Nanobody design against an EFTu/EF1A C-terminal domain-containing protein

The target was the translation elongation factor EFTu/EF1A C-terminal domain-containing protein from Strongyloidea, possibly a single domain of it.

Target sequence: MALMSVSSKPLCCHRFVASLFLLSHSASHICVGFQATVCIGSVRQTAAIVDMDRPFLEQGKWATVMFELMSAPEHIRSGTPLILRQGRTKGMGEVINVIED

Starting nanobody, numbered sequentially along the chain: QVQLQESGGGLVQAGGSLTLSCAVSGLKSSINRNGWFRQAPGKEREFVAAINTLIGTTYYTDSVKGRFTISRDNAKNTVFLQMNSLKPEDTAVYYCAADTKIRLRGLFGESDYSYWGQGTQVTVSS

Here is the predicted structure of the unmutated complex.
């Protein structure tokens, strides 16, 4: 089973699913392929959007997003707040589920 | 061999209830979505309900909202469709479907599912 329950422990992963609210962005929207720094507790590294529940995400809107960590796997817990930053792009959200390695 | 086996179909009076279940066997990968489709005589198979197990979200076609509930028992690798307030228009062969791809979209089309059951008949009499 790849699904993480509402868990008391973090799981090692390269991919995770999060809710994301796009606070600001210099272009009209973001979509699959966008890369940004994600901050999840003590985790800070570049992640790419590899899937979304909609074709694109505009400023002021929510999407469910699958991220892939670009450097190394990390230990991530569902429910942890997420901050996204890249240049003038800012977003916030929460980890929903972790795809365990 | 992967097998999806529907059960729980049958004949019921209008206003009645049925619970369909679908047991999955022989699958090596985790199921990340389940769906129910139905086909009435002379019609195309249509989407009924889906669950995206990656995020726990359920989806329903408009004609069944509030009456049908999809759920999943991960321990038994079984998906359910609780059908309440049944109408003659719900008469159809019901098919369960499953897929293992890790995706957030694509829950409503037949092409979104790689594995299918053989179907179970639901007949709702007036």
């Amino acid at each position: 089973m790849a699904l993480m329950s509402v868990s008391s422990k973090p799981l090692c992963c390269h991919r995770f699913v999060a809710s994301l609210f796009l606070l600001s962005h210099s272009a009209s929207h973001i979509c699959v392929g966008f890369q940004a720094t994600v901050c999840i507790g003590s985790v800070r590294q570049t992640a790419a959007i590899v899937d979304m529940d909609r074709p694109f995400l505009e400023q002021g809107k929510w999407a469910t997003v699958m991220f892939e960590l670009m450097s190394a796997p990390e230990h991530i817990r569902s429910g942890t707040p997420l901050i996204l930053r890249q240049g003038r792009t800012k977003g916030m959200g929460e980890v929903i589920n972790v795809i365990e390695d | 061999q992967v097998q999806l086996q529907e059960s729980g179909g049958g004949l019921v009076q209008a206003g009645g209830s049925l619970t369909l279940s679908c047991a999955v066997s022989g699958l090596k990968s985790s199921i990340n979505r389940n769906g129910w489709f139905r086909q009435a005589p002379g019609k195309e198979r249509e989407f009924v309900a889906a669950i995206n197990t990656l995020i726990g979200t359920t989806y329903y076609t408009d004609s069944v909202k509030g009456r049908f509930t999809i759920s999943r028992d991960n321990a038994k690798n079984t998906v359910f469709l609780q059908m309440n307030s049944l109408k003659p228009e719900d008469t159809a062969v019901y098919y369960c479907a499953a897929d293992t791809k890790i995706r957030l979209r694509g829950l409503f089309g037949e092409s979104d599912y790689s594995y299918w059951g053989q179907g179970t008949q639901v007949t709702v009499s007036s």

Every structure and binding outcome described here was predicted by computation, and none was measured.

The first candidate, L104Y in the nanobody's CDR3, was predicted to bind far worse than the starting design, which remained the baseline. L104 had nestled among target V17, D51, M52, D53, T64, V65 and M66, with a backbone hydrogen bond to D51. With tyrosine, the nanobody could not be placed reliably. A large ring with a polar tip probably did not fit the space that leucine had filled.

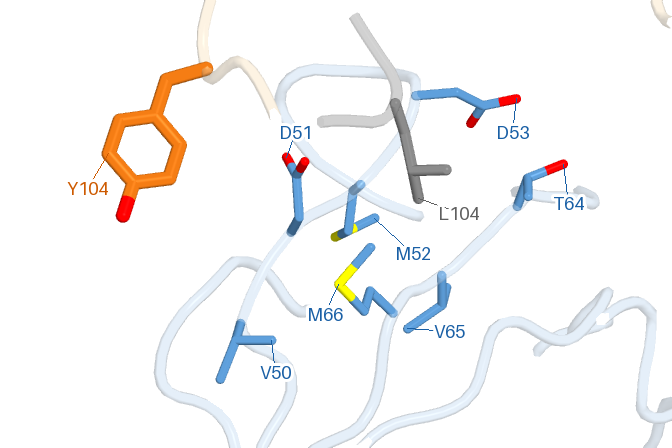
L104Y laid onto the earlier design's pose near target D51, M52, T64 and M66, with the old side chain gray, the new one orange and target residues blue. These views use one predicted model apiece and draw its polar contacts as dashes; the text counts only contacts that most of the models share.

K101D, also in CDR3, underperformed in silico and was dropped. K101 had no lasting contact with the target, yet the aspartate version yielded no dependable complex. The contacts did not explain this, though reversing a charge might have disturbed the loop or its approach to the target's acidic residues.

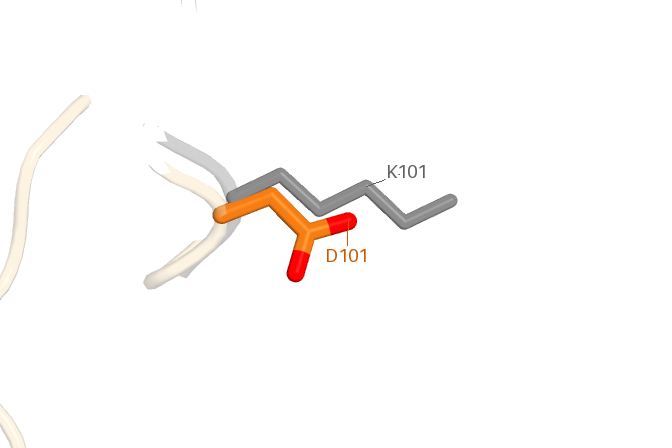
K101D, with no target residue close enough to be drawn.

With T53L in CDR2, the nanobody was expected to be a stronger binder, and this candidate became the baseline. T53 had only grazed target N97, and leucine made no consistent contact at all. Any benefit was presumably indirect, perhaps through the shape of the loop.

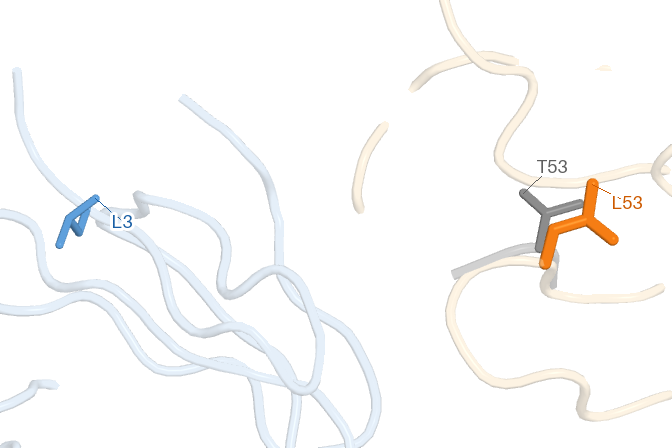
T53L, shown with target L3.

I102L in CDR3 left predicted binding about the same and was not adopted. Leucine lay against target M66 and I99 just as isoleucine had, suggesting that this greasy patch accepted either shape. Nanobody I55 lost its contacts with target T64 and I96, at no evident net cost.

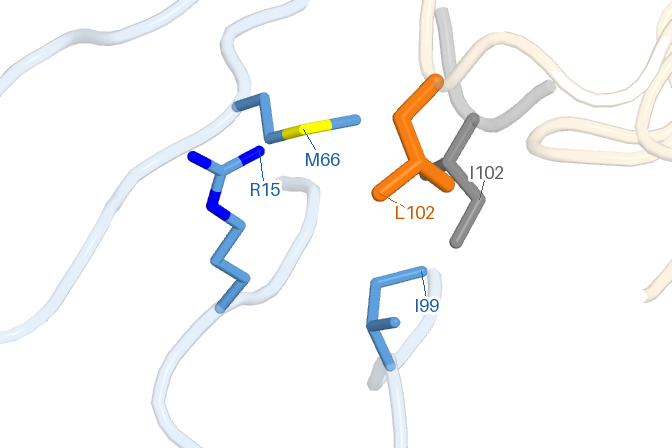
I102L near target R15, M66 and I99.

The next candidate, L104M, underperformed the baseline by a wide margin in silico and was discarded. Leucine's contacts around target M52, T64 and M66 gave way to an uncertain binding arrangement. Methionine is hydrophobic too, but longer, unbranched and more flexible, so the site seemed to depend on shape as well as greasiness.

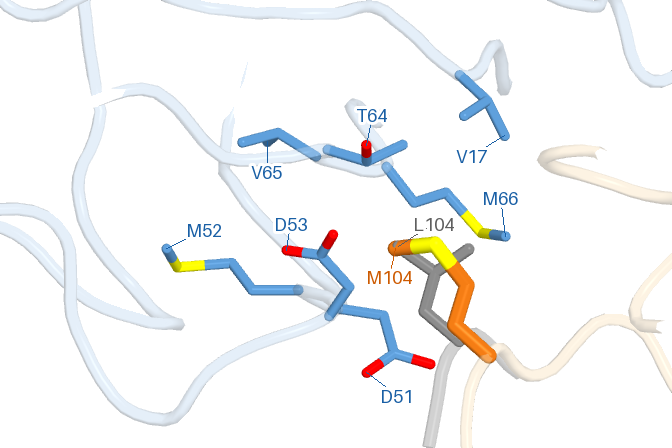
L104M among target V17, D51, M52, D53, T64, V65 and M66.

L54Y in CDR2 was predicted to bind worse and was set aside. L54 had formed a backbone hydrogen bond to target N97. Tyrosine rested against V17 and N97 but lacked that bond. Nanobody I55 also left target T64 and I96, and nanobody R103 lost a salt bridge to target D51. Accommodating the tyrosine may have shifted both loops.

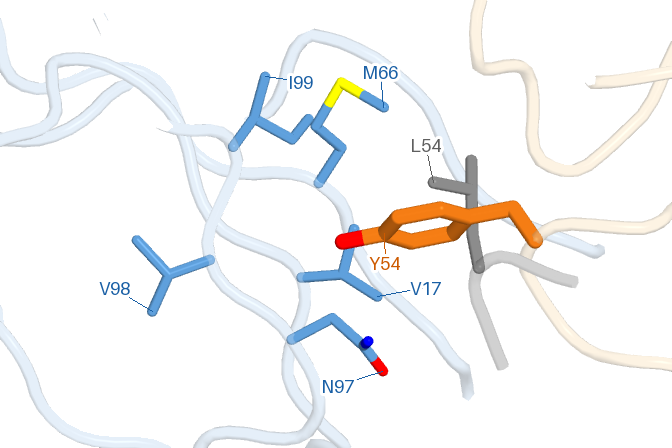
L54Y near target V17, M66, N97, V98 and I99.

For R103Y in CDR3, the prediction was a much weaker binder, so arginine stayed. R103 had leaned against target D51 and formed a salt bridge with it, whereas the uncharged tyrosine only brushed it. Nanobody R105 also lost its hydrogen bond to the backbone of target M52. A positive charge beside this acidic spot probably helped to hold the loop in place.

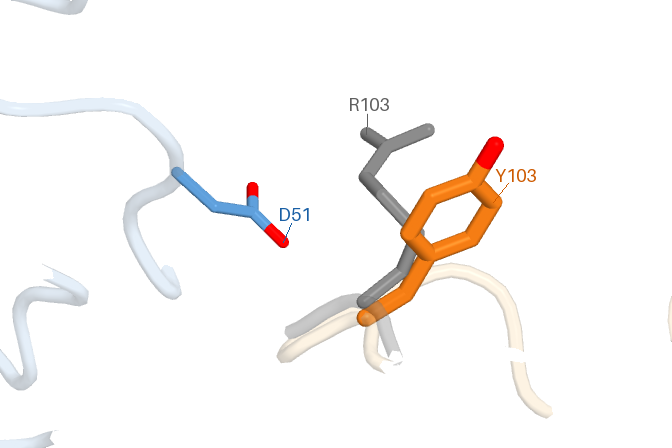
R103Y beside target D51.

Combining I102L with R103Y gave a candidate predicted to bind far worse, and neither change was kept. L102 still met target M66 and I99, but Y103 again made only glancing contact with D51, and nanobody R105 lost both its hydrogen bond and its packing with target M52. The single changes pointed to R103Y as the likely cause.

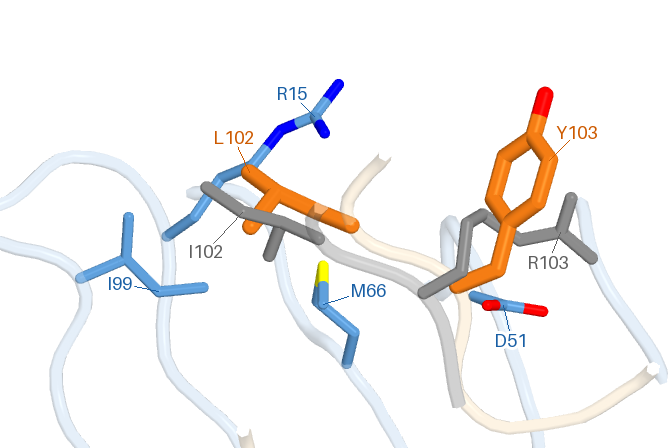
I102L and R103Y near target R15, D51, M66 and I99.

The CDR3 pair L104A and R105K severely underperformed in silico and was dropped. In the baseline, L104 had filled its site while R105 lay along target M52, D53 and R54, hydrogen bonding to the M52 backbone. The candidate had no trustworthy placement. Alanine would leave much of leucine's space empty, and lysine lacks arginine's broad hydrogen-bonding head, but their effects could not be separated.

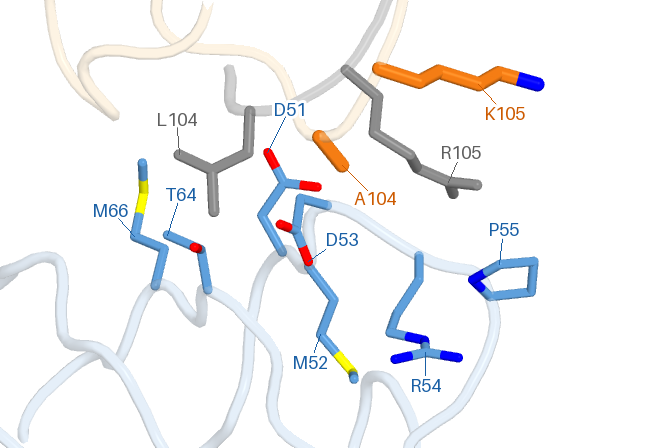
L104A and R105K laid onto the earlier design's pose near target D51, M52, D53, R54, T64 and M66.

I102D was expected to be a weaker binder and was not retained. Aspartate kept the contacts with target M66 and I99 and added a salt bridge to R15, while nanobody L54 reached target I99. However, nanobody R103 lost its bridge to D51, and I55 came away from T64 and I96. The new ion pair apparently did not repay these losses and the cost of putting a charge against hydrophobic side chains.

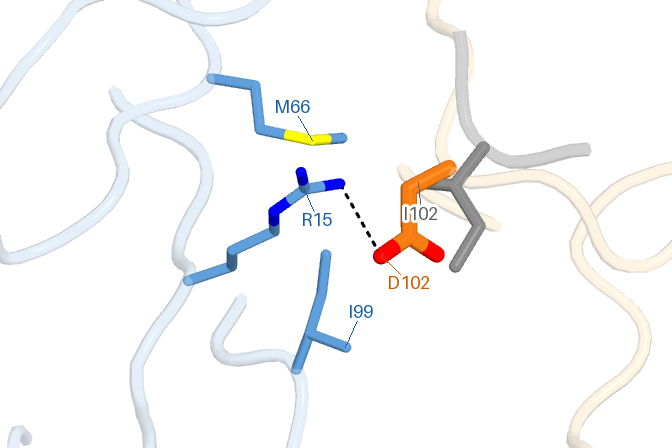
I102D near target R15, M66 and I99.

L104I was predicted to bind worse, leaving the baseline as it was. Isoleucine preserved the backbone hydrogen bond to target D51 and most of leucine's neighbors, but no longer reached V17. Nanobody I55 also lost target I96. Branching closer to the backbone seemed to fill the site less completely, even with a side chain of the same size.

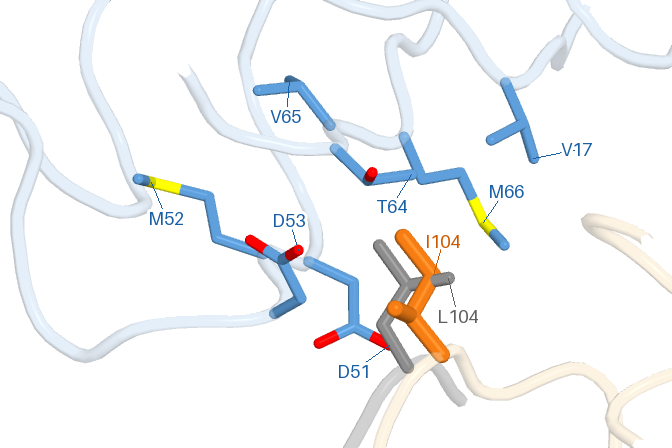
L104I among target V17, D51, M52, D53, T64, V65 and M66.

Together, L54F and T57R in CDR2 outperformed the baseline in silico, and both were carried forward. F54 kept the backbone hydrogen bond to target N97 and spread across V17, N97, V98 and I99. Where T57 had made no persistent contact, arginine formed a salt bridge with target D53 and a hydrogen bond to T64. Nanobody R105 lost its bond to the M52 backbone. Phenylalanine, lacking tyrosine's hydroxyl, may have better suited this largely hydrophobic strand surface, but neither change was tested alone, so the credit belonged to the pair.

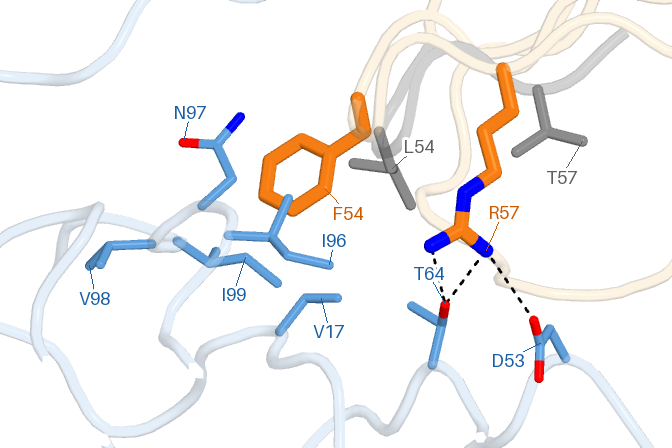
L54F and T57R near target V17, D53, T64, I96, N97, V98 and I99.

R33A in CDR1 was predicted to bind better and joined the baseline. Neither arginine nor alanine engaged the target consistently. Elsewhere, nanobody R105 regained its hydrogen bond to the backbone of target M52 while losing its packing there, I55 left T64, and L104 lost its backbone bond to D51. These mixed shifts did not explain the gain. Removing a long, charged side chain may have let the loops settle differently.

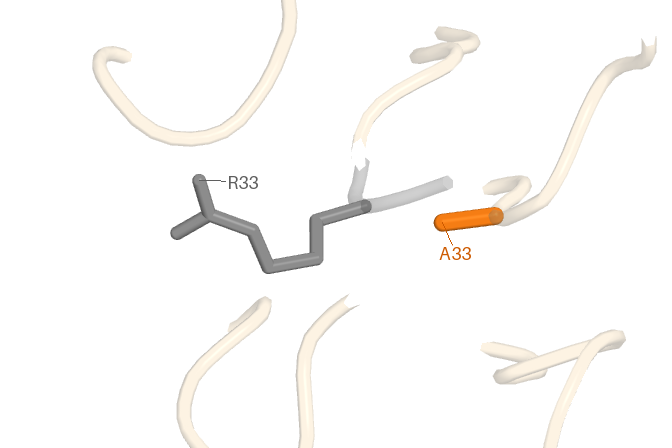
R33A, with no target residue close enough to be drawn.

A candidate carrying L53F and F54I was expected to be a far weaker binder and was discarded. F53 just skimmed target N97, where L53 had made no regular contact. I54 held on to V17 but gave up N97, V98, I99 and the backbone hydrogen bond. Nanobody I55 lost target I96, although I102 picked up M66. Reduced coverage of the strand was a plausible cause, but the added bulk at position 53 could also have contributed.

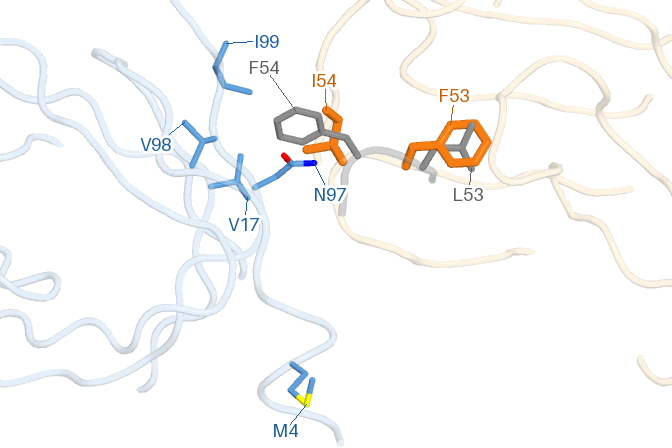
L53F and F54I near target M4, V17, N97, V98 and I99.

L53V performed about as well as the baseline in silico, and leucine was retained. Like leucine, valine formed no lasting contact with the target. Since leucine had improved on threonine, which is close to valine in shape, the position may have favored aliphatic character over a particular length.

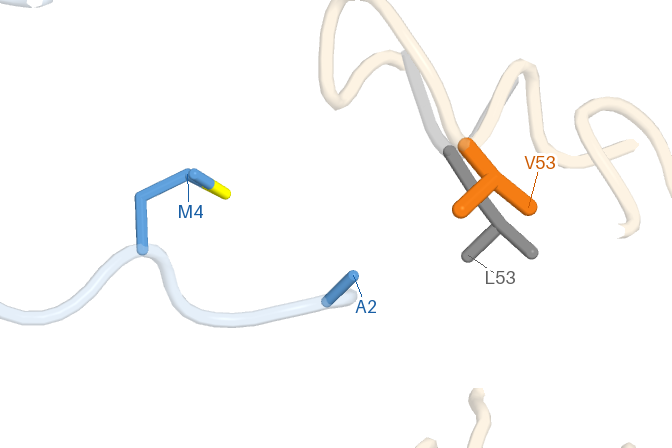
L53V, shown with target A2 and M4.

With L104M and R105K, the nanobody was predicted to bind worse, and the pair was dropped. Methionine kept most of leucine's contacts, and lysine reproduced the salt bridge to target D51 and the bond to the M52 backbone that R105 made in this baseline. Neither touched target D53 any longer. In CDR2, I55 traded target I96 for T64, F54 lost V98, and R57 lost its hydrogen bond to T64. Methionine could evidently occupy the site in this design, but the pair seemed to loosen the surrounding fit.

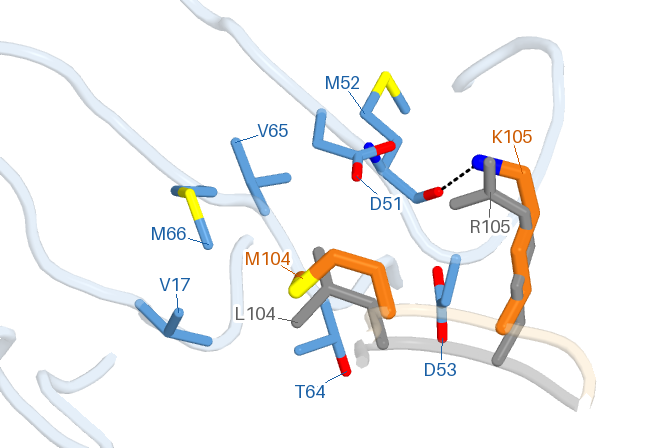
L104M and R105K among target V17, D51, M52, D53, T64, V65 and M66.

L104I paired with R105V underperformed in silico and was not kept. Isoleucine reached target V17 this time but missed D53 and M66. Valine still touched D53, but its nonpolar side chain could replace neither the salt bridge to D51 nor the hydrogen bond to the M52 backbone. Poorer filling and lost polar contacts may both have mattered.

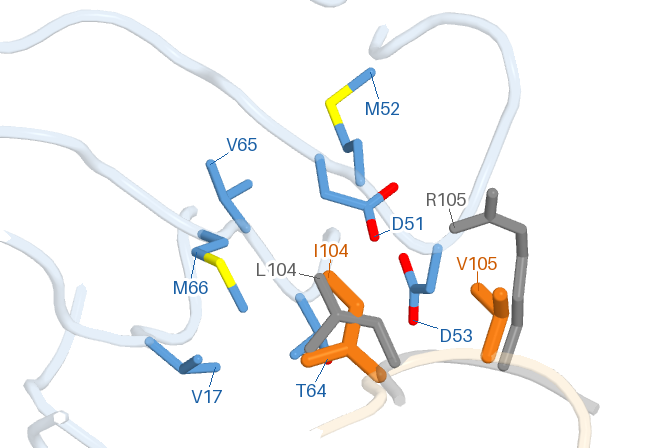
L104I and R105V among target V17, D51, M52, D53, T64, V65 and M66.

L104F with R105G was predicted to bind much worse, so the baseline stood. In place of leucine's close fit and arginine's bonds to target D51 and M52, there was no credible bound arrangement. The ring may have crowded the site, as suspected for tyrosine, while glycine removed a charge and probably made the loop floppier. The two effects were not isolated.

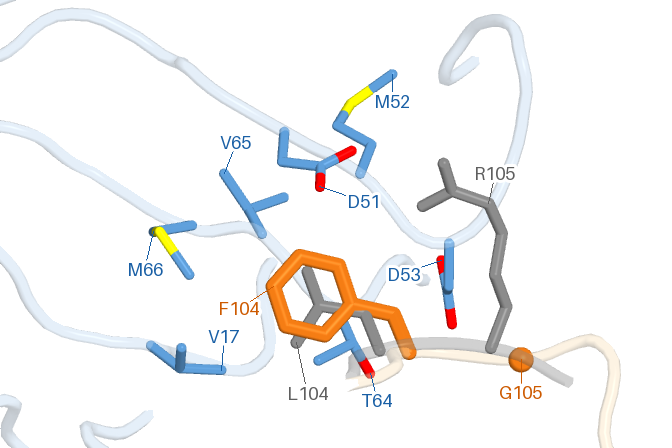
L104F and R105G among target V17, D51, M52, D53, T64, V65 and M66.

The best design overall carried R33A, T53L, L54F and T57R. It was expected to be a far stronger binder than the starting nanobody, and its interface was predicted with confidence.

Final nanobody: QVQLQESGGGLVQAGGSLTLSCAVSGLKSSINANGWFRQAPGKEREFVAAINLFIGRTYYTDSVKGRFTISRDNAKNTVFLQMNSLKPEDTAVYYCAADTKIRLRGLFGESDYSYWGQGTQVTVSS

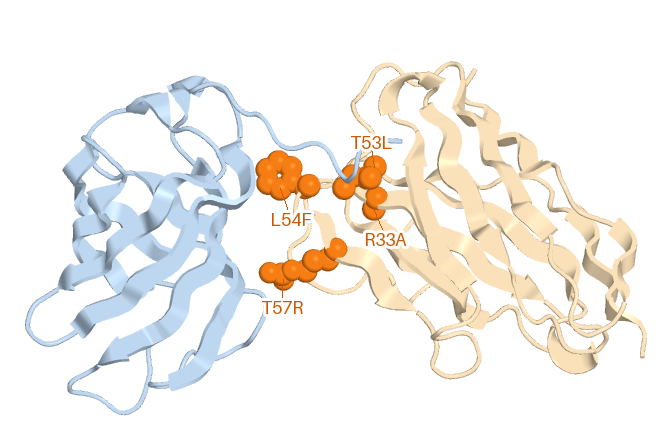
The whole final complex, with the target pale blue, the nanobody pale orange and the side chains that differ from the start as orange spheres.

Against this target, the predictions favored hydrophobic contact with the strands, flanked by positive charges near D51 and D53. The most demanding position was nanobody 104, where leucine fitted among target V17, D51, M52, D53, T64, V65 and M66. Every replacement tried, alone or in a pair, lowered predicted binding. A second hydrophobic area was covered by nanobody F54, spanning target V17 and N97 to I99 with a backbone hydrogen bond to N97, alongside I55 on target I96. Nanobody position 102, against target I99, accepted isoleucine or leucine.

For the acidic residues, the predictions favored arginine: nanobody R105 engaged target D51 and the M52 backbone, while R57, introduced together with F54, engaged D53 and T64. R103 also appeared worth keeping, although its bridge to D51 was not among the final contacts. Away from direct contact, alanine at nanobody position 33 and leucine or valine at 53 were favored. The changes to avoid, by these predictions, were aspartate at 101 or 102, tyrosine at 54 or 103, L53F combined with F54I, and any substitute tried for L104.